The starting design is a 117-residue nanobody directed at an N-acetylmuramoyl-L-alanine amidase from Clostridia. All structures and binding outcomes described here are computed predictions, not experimental measurements.

Target: MKRLYPRYIVIHHTAGFDVSALTINRYHAERGFGITISSPRPLVAEYVRRGFKQVAGGVIVSIGYHYLIRADGTIEKGRPEFSQGAHCKAQNMNFRSIGVALTGNFDSRDNPRGAKGHMVPTSEQMAALRELVFYLMEVYQISSDQVIGHKSVKNAATSCPGNRFEFKV

Starting design: QLQLVESGGGLVQAGGSMRLSCAASGFYFIKSYGWHRQAPGKQRELVAKILARRTYYDDSVKGRFTISRDNTKNTVYLQMNSLKVEDTAVYYCAARVRPSGGYYEYWGQGTQVTVSS

The two are predicted to dock like this:
Amino acid sequence: MKRLYPRYIVIHHTAGFDVSALTINRYHAERGFGITISSPRPLVAEYVRRGFKQVAGGVIVSIGYHYLIRADGTIEKGRPEFSQGAHCKAQNMNFRSIGVALTGNFDSRDNPRGAKGHMVPTSEQMAALRELVFYLMEVYQISSDQVIGHKSVKNAATSCPGNRFEFKV
Amino acid sequence: QLQLVESGGGLVQAGGSMRLSCAASGFYFIKSYGWHRQAPGKQRELVAKILARRTYYDDSVKGRFTISRDNTKNTVYLQMNSLKVEDTAVYYCAARVRPSGGYYEYWGQGTQVTVSS
Repeated sequence: MKRLYPRYIVIHHTAGFDVSALTINRYHAERGFGITISSPRPLVAEYVRRGFKQVAGGVIVSIGYHYLIRADGTIEKGRPEFSQGAHCKAQNMNFRSIGVALTGNFDSRDNPRGAKGHMVPTSEQMAALRELVFYLMEVYQISSDQVIGHKSVKNAATSCPGNRFEFKV
Repeated sequence: QLQLVESGGGLVQAGGSMRLSCAASGFYFIKSYGWHRQAPGKQRELVAKILARRTYYDDSVKGRFTISRDNTKNTVYLQMNSLKVEDTAVYYCAARVRPSGGYYEYWGQGTQVTVSS
């Protein structure tokens, strides 16, 4: 599925435990987010080697985020950047943005005691997020006011990325 | 695991052109790529580096070499024009990634570039 040129970076939390992009991919497959990636062939092979589900003519990629930032600051690749995301329907953001998610649940109402993942972004995650955001801003010529949390997208109707998350470019 | 594989090297006449490629495999975000070279009996030196779009070049190659990256293919390129005999070296691709709370630098095996007069 093609994506329009990204004009936004939308930041999310996974609202869960610190798990890999492949694990998130399994969760998102159950939600029907899968798309088939058929080209280029080296990319398809890379996803298959990584453990994504191979099908005739390609590989199914279900993770809706383009990037996942683990608790230790590791930045894992998710859905291909040229693909439409499955992370924010509001304002057509799946077509217009790069989706970046941090593992954890940073919403104080949903995760008051840490039973649904770490409660606050780690310092490693915030450092990694800053580096990734500046990289993407440079690649796609995205301005600082186009780097927004999911809840700040008009009509998104979500608390994501949680009230314990704070990030300013 | 990140693996880097260079290609495109070989023999070329002075004044000629050559394009090197370096394909990266792995699941991590690559912060930057660099091309380094090592001539016989010399220390390895940085030739060119690219972050997102910002580039840096050694003075000896400015205006002749161009580094670029294609993030869809996880590949970095070095376009080398107006080649000189002193450009003869083994060229190495390098990549910096953040797989585990810090930066690691990964290196390819190198590709020979020989410029004949």

Numbering is sequential along each chain and follows no antibody scheme. The binder sits mainly on CDR1, where Phe27 and Phe29 form backbone hydrogen bonds with Lys77 and Ile75 of a target strand. The Phe27 ring rests against target Glu46 and Arg50, and the Phe29 ring lies among target Tyr67, Ile75, Leu132 and Tyr135. In CDR2, Ala52 and Arg53 meet a target helix at Tyr135 and Glu138. This design is the first baseline, and each trial modifies the best design so far.

## Trial 1: F27D, Y28F, F29S

The predicted outcome of F27D, Y28F and F29S is a large loss in binding. The variant cannot be placed reliably on the target. Replacing two rings with small polar groups plausibly removes important packing, although no single substitution can be blamed.

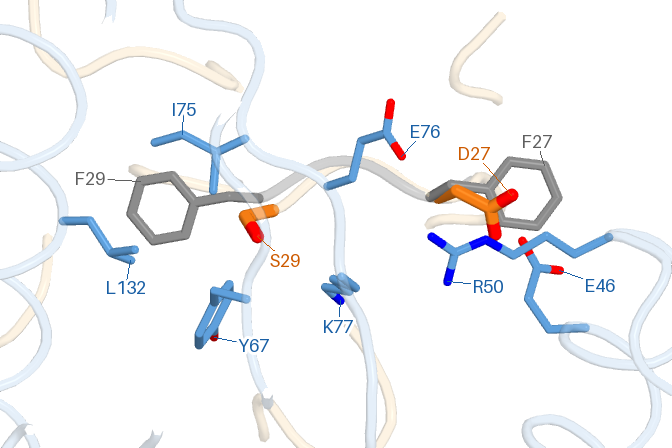
F27D and F29S laid onto the baseline pose near target Arg50, Ile75 and Leu132, with old side chains gray, new ones orange and target residues blue. Here and below, any dashes link polar atoms that lie close in one sampled model; the description keeps to bonds found in a majority of the models.

## Trial 2: K31I

Taken on its own, K31I is predicted to favor binding strongly. Lys31 in CDR1 has no stable contact, whereas isoleucine lies against target Ala128 and Glu131. A branched hydrocarbon probably suits this helix surface better than a flexible, charged chain. Binder Arg54 and Arg98 also gain salt bridges to target Glu131 and Asp72, respectively. K31I is carried forward.

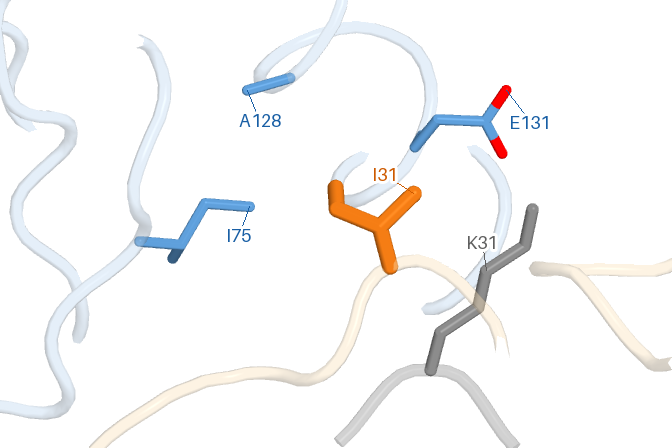
K31I beside target Ile75, Ala128 and Glu131.

## Trial 3: I31E, R98K, P99L

Following I31E, R98K and P99L, the target is expected to be bound far worse than by the baseline. Binder Glu31 loses the isoleucine's helix contacts, perhaps repelled by target Glu131. In CDR3, Lys98 touches target Ile75 instead of bridging to Asp72. Pro99 fits against target Gly73, Glu124, Ala127 and Ala128, but leucine only grazes Thr74. The pose shifts, and none of these substitutions is kept.

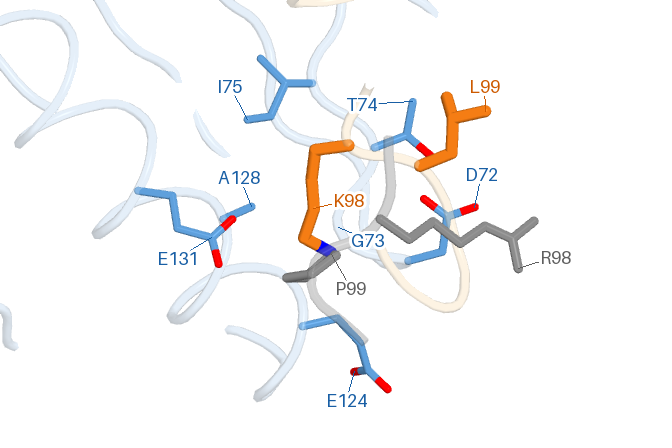
R98K and P99L near target Asp72, Thr74 and Ile75.

## Trial 4: P99S

Variant P99S shows a large loss in computed affinity. Serine trades the proline's broad packing for a hydrogen bond to target Thr74. The binder shifts, separating its Ile31 from target Ala128 and its Arg54 from target Glu131. The rigid proline ring therefore seems to support this particular pose, and it stays.

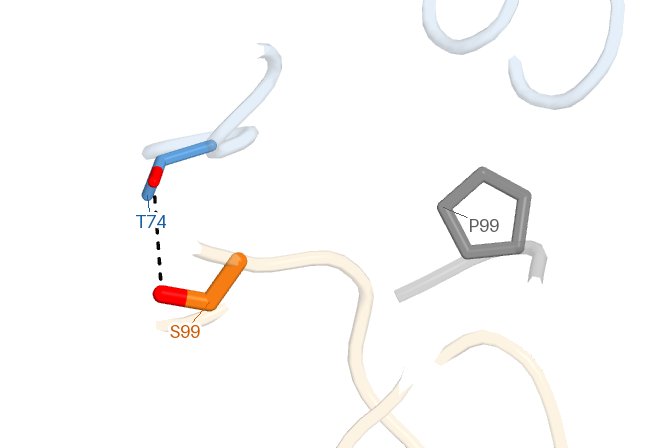
P99S beside target Thr74, with the baseline laid onto the new pose.

## Trial 5: I31K, R96E

Compared with the baseline, I31K with R96E produces much looser predicted binding. Restoring lysine removes the packing on target Ala128 and Glu131, and binder Arg54 loses its salt bridge. CDR3 position 96 has no stable contact in either form. Undoing trial 2 is the likely cause, though R96E may contribute. Both are discarded.

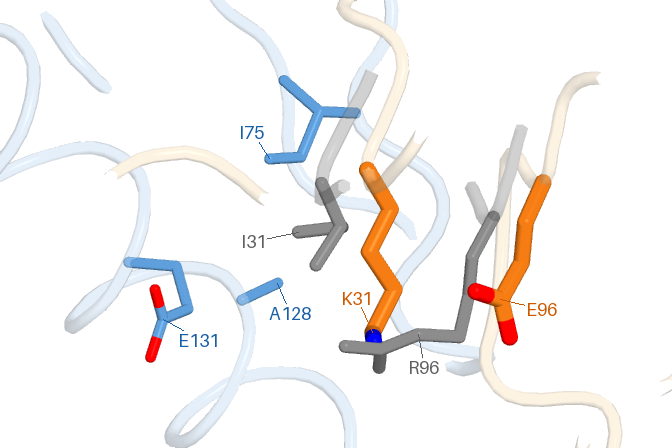
I31K and R96E with target Ile75, Ala128 and Glu131.

## Trial 6: L51Y, R54S, P99K

The predicted outcome of L51Y, R54S and P99K is essentially no change. In a shifted pose, CDR2 Tyr51 meets target Tyr135, whereas leucine only brushes Glu131. Binder Ser54 hydrogen-bonds to target Glu138, replacing the bridge to Glu131, and binder Lys99 gives up the proline's contacts for target Thr74. Gains may offset losses, and the baseline stands.

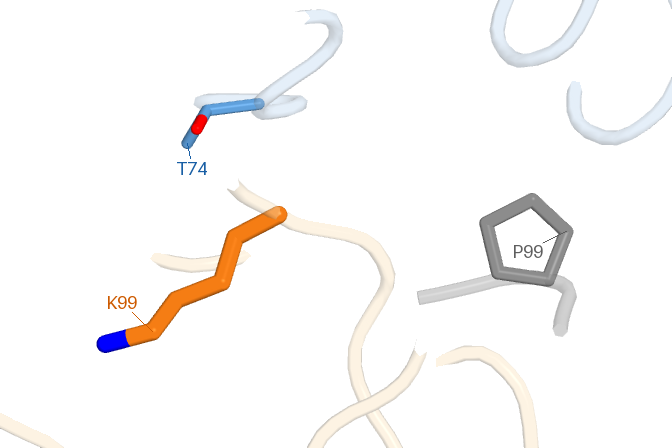
P99K beside target Thr74, with the baseline laid onto the new pose.

## Trial 7: F27H, P99S, S100N

Taken together, F27H, P99S and S100N are predicted to favor binding. Binder His27 keeps the contact with target Arg50 and the backbone bond to Lys77, and adds Glu76, a charged setting that may suit a polar ring. Binder Ser99 only grazes target Thr74, but position 100, previously unengaged, makes a backbone hydrogen bond to target Asp72. The pose shifts, and CDR2 gains contacts with target Glu138 and Val139. Since P99S alone is unfavorable, one or both companions apparently compensate. All three are carried forward.

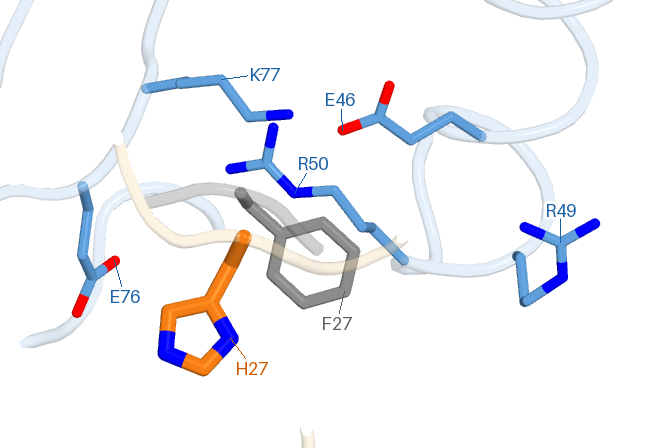
F27H near target Arg50, Glu76 and Lys77.

## Trial 8: Y28E

Following Y28E, the target is expected to be bound about as well as by the baseline. CDR1 Tyr28 rests on target Thr74, while glutamate only skims Thr74, Ile75 and Lys77. The ring thus seems dispensable, but without a gain the baseline keeps tyrosine.

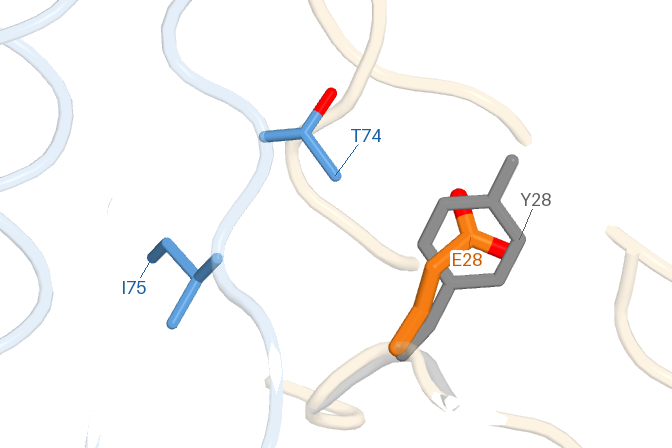
Y28E beside target Thr74 and Ile75.

## Trial 9: R54H

Variant R54H shows a loss in computed affinity. In the current baseline, CDR2 Arg54 forms a salt bridge with target Glu138. Histidine still touches that residue and hydrogen-bonds to it, but is mostly uncharged. Losing the charge pair is a plausible cause, and arginine stays.

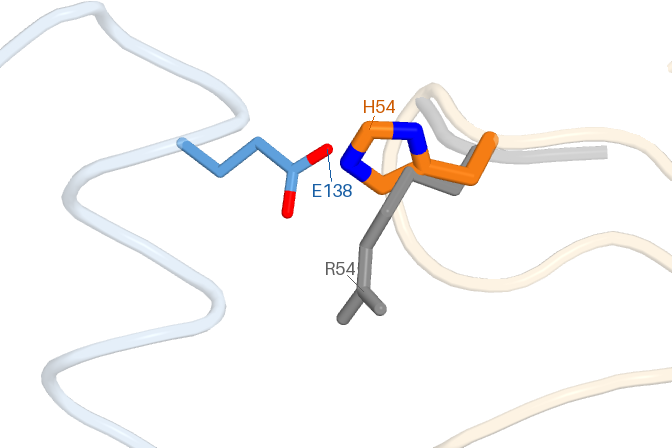
R54H beside target Glu138.

## Trial 10: Y28S, A52R, Y103L

Compared with the baseline, Y28S, A52R and Y103L produce much looser predicted binding. No reliable pose emerges, and the set is dropped. Arginine may not fit where CDR2 Ala52 meets target Tyr135 and Glu138. Leucine cannot reproduce the hydrogen bond from CDR3 Tyr103 to target Glu131, and serine offers target Thr74 less surface. These effects cannot be separated.

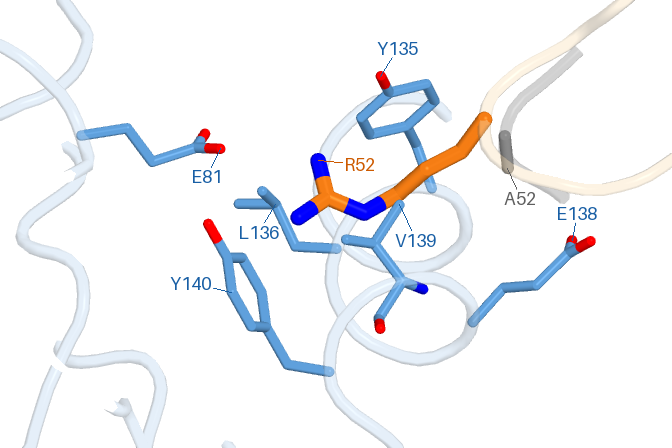
A52R laid onto the baseline pose near target Tyr135, Glu138 and Val139.

## Trial 11: R53W, R98F, N100R

The predicted outcome of R53W, R98F and N100R is a large loss in binding. In the baseline, binder Arg53 hydrogen-bonds to target Glu138 and Val139, Arg98 now bridges to target Glu131, and Asn100 bonds to target Asp72. Phenylalanine cannot form that salt bridge, but the variant's placement is too uncertain to establish a cause. The baseline is unchanged.

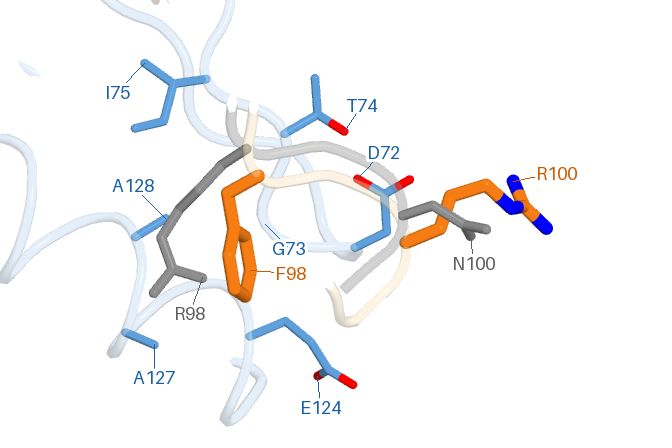
R98F and N100R near target Asp72, Ala127 and Ala128.

## Trial 12: R98K

Taken on its own, R98K is predicted to disfavor binding strongly. Lysine still lies against target Ala127 and Ala128 but loses the salt bridge to Glu131, and binder Arg53 loses its bond to target Val139. Positive charge alone seems insufficient, perhaps because the bridge needs arginine's reach and forked guanidinium group. Arginine is retained.

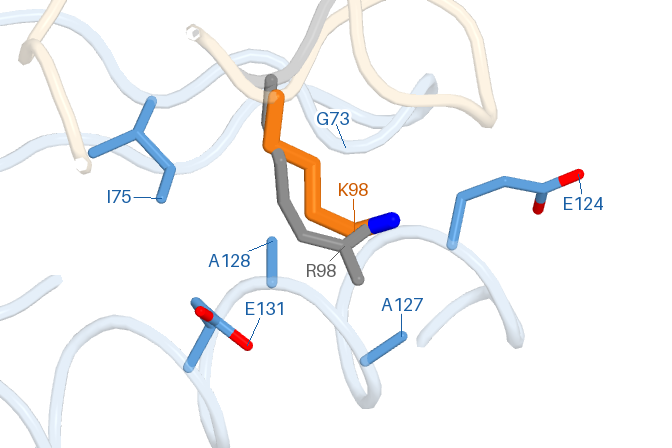
R98K near target Ala127, Ala128 and Glu131.

## Trial 13: L51F, Y104S

Following L51F and Y104S, the target is expected to be bound better than by the baseline. Binder Leu51 scarcely reaches target Glu138, whereas phenylalanine lies against Glu131, Phe134 and Tyr135 on the target helix. CDR3 position 104 has no stable contact before or after. The new aromatic packing is the likelier explanation, although it is not tested alone. Both substitutions are carried forward.

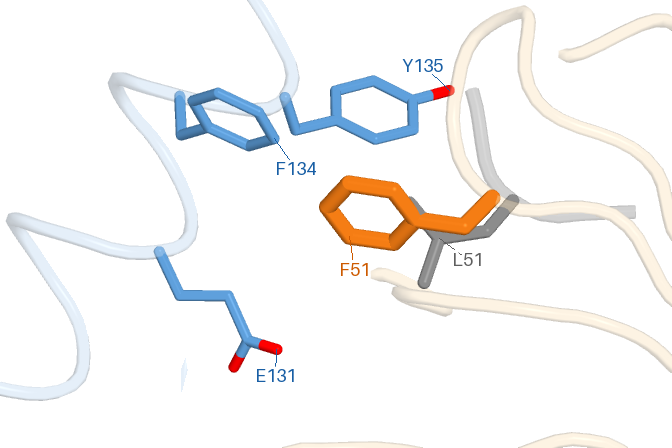
L51F beside target Glu131, Phe134 and Tyr135.

## Trial 14: I31L, S99P

The variant with I31L and S99P shows a large loss in computed affinity. Binder Leu31 keeps target Glu131 and adds Ile75, while binder Pro99 recovers its earlier packing, so these local contacts do not explain the loss. The accompanying shift may: binder Phe51 leaves target Tyr135, and binder Gly26 loses its bond to target Lys77. Neither substitution is kept.

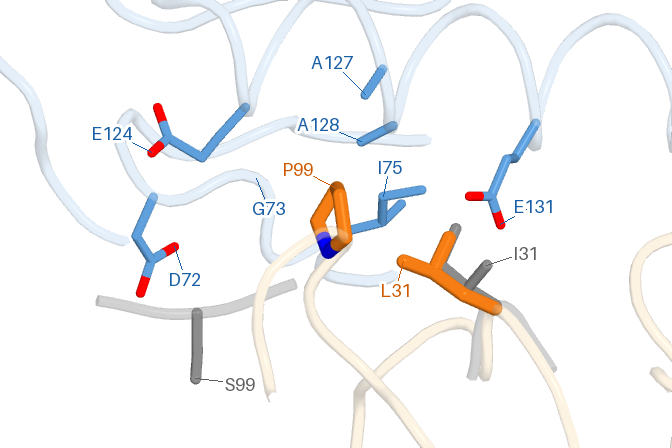
S99P and I31L near target Gly73, Ile75, Ala128 and Glu131, with the baseline laid onto the new pose.

## Trial 15: G26P, Y28F, F29H

Compared with the baseline, G26P, Y28F and F29H produce much looser predicted binding. The binder adopts a different pose in which none of these positions holds a stable contact. Proline may disrupt the backbone bonds from Gly26 to target Glu46 and Lys77, and histidine may be too polar for the site around target Ile75 and Leu132. The set is discarded.

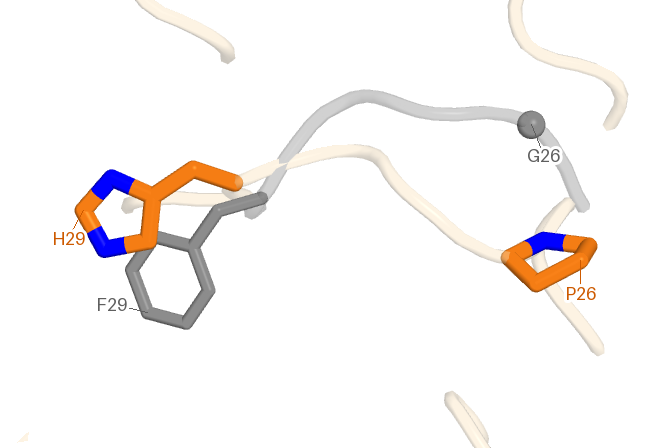
F29H and G26P, with the baseline laid onto the new pose.

## The resulting design

The best design carries F27H, K31I, L51F, P99S, S100N and Y104S. It is predicted to bind far better than the starting design, with a confidently modelled interface.

Final sequence: QLQLVESGGGLVQAGGSMRLSCAASGHYFIISYGWHRQAPGKQRELVAKIFARRTYYDDSVKGRFTISRDNTKNTVYLQMNSLKVEDTAVYYCAARVRSNGGYSEYWGQGTQVTVSS

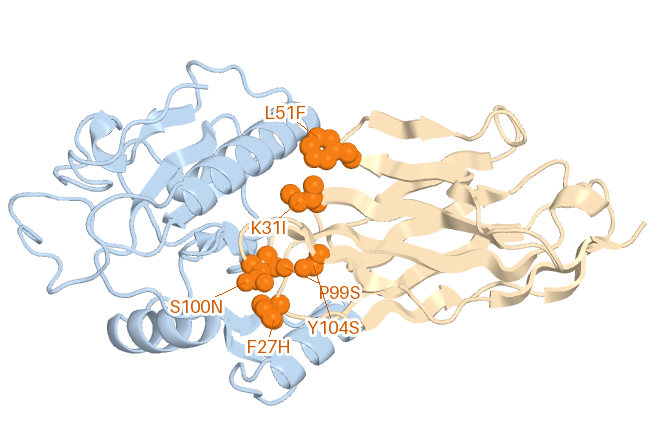
The final complex, with the target pale blue, the binder pale orange and side chains that differ from the start as orange spheres.

## What the predictions favor

The predictions favor a CDR1 whose backbone pairs with the target strand at Ile75 and Lys77. The best design presents glycine at 26, a ring at 27 and phenylalanine at 29, while position 28 tolerates glutamate. Along the target helix, isoleucine is preferred to lysine at binder position 31, and arginines at 98 and 54 pair with target Glu131 and Glu138. An aromatic residue at binder position 51, a small one at 52 and a CDR3 backbone bond to target Asp72 also appear useful, though only combined substitutions support them.

The predictions argue against lysine at binder position 98, histidine at 54 and, less directly, polar residues at 29. Position 99 depends on context: proline is favored in the earlier pose, but restoring it alongside I31L is unfavorable later, so it is best chosen together with the rest of the interface.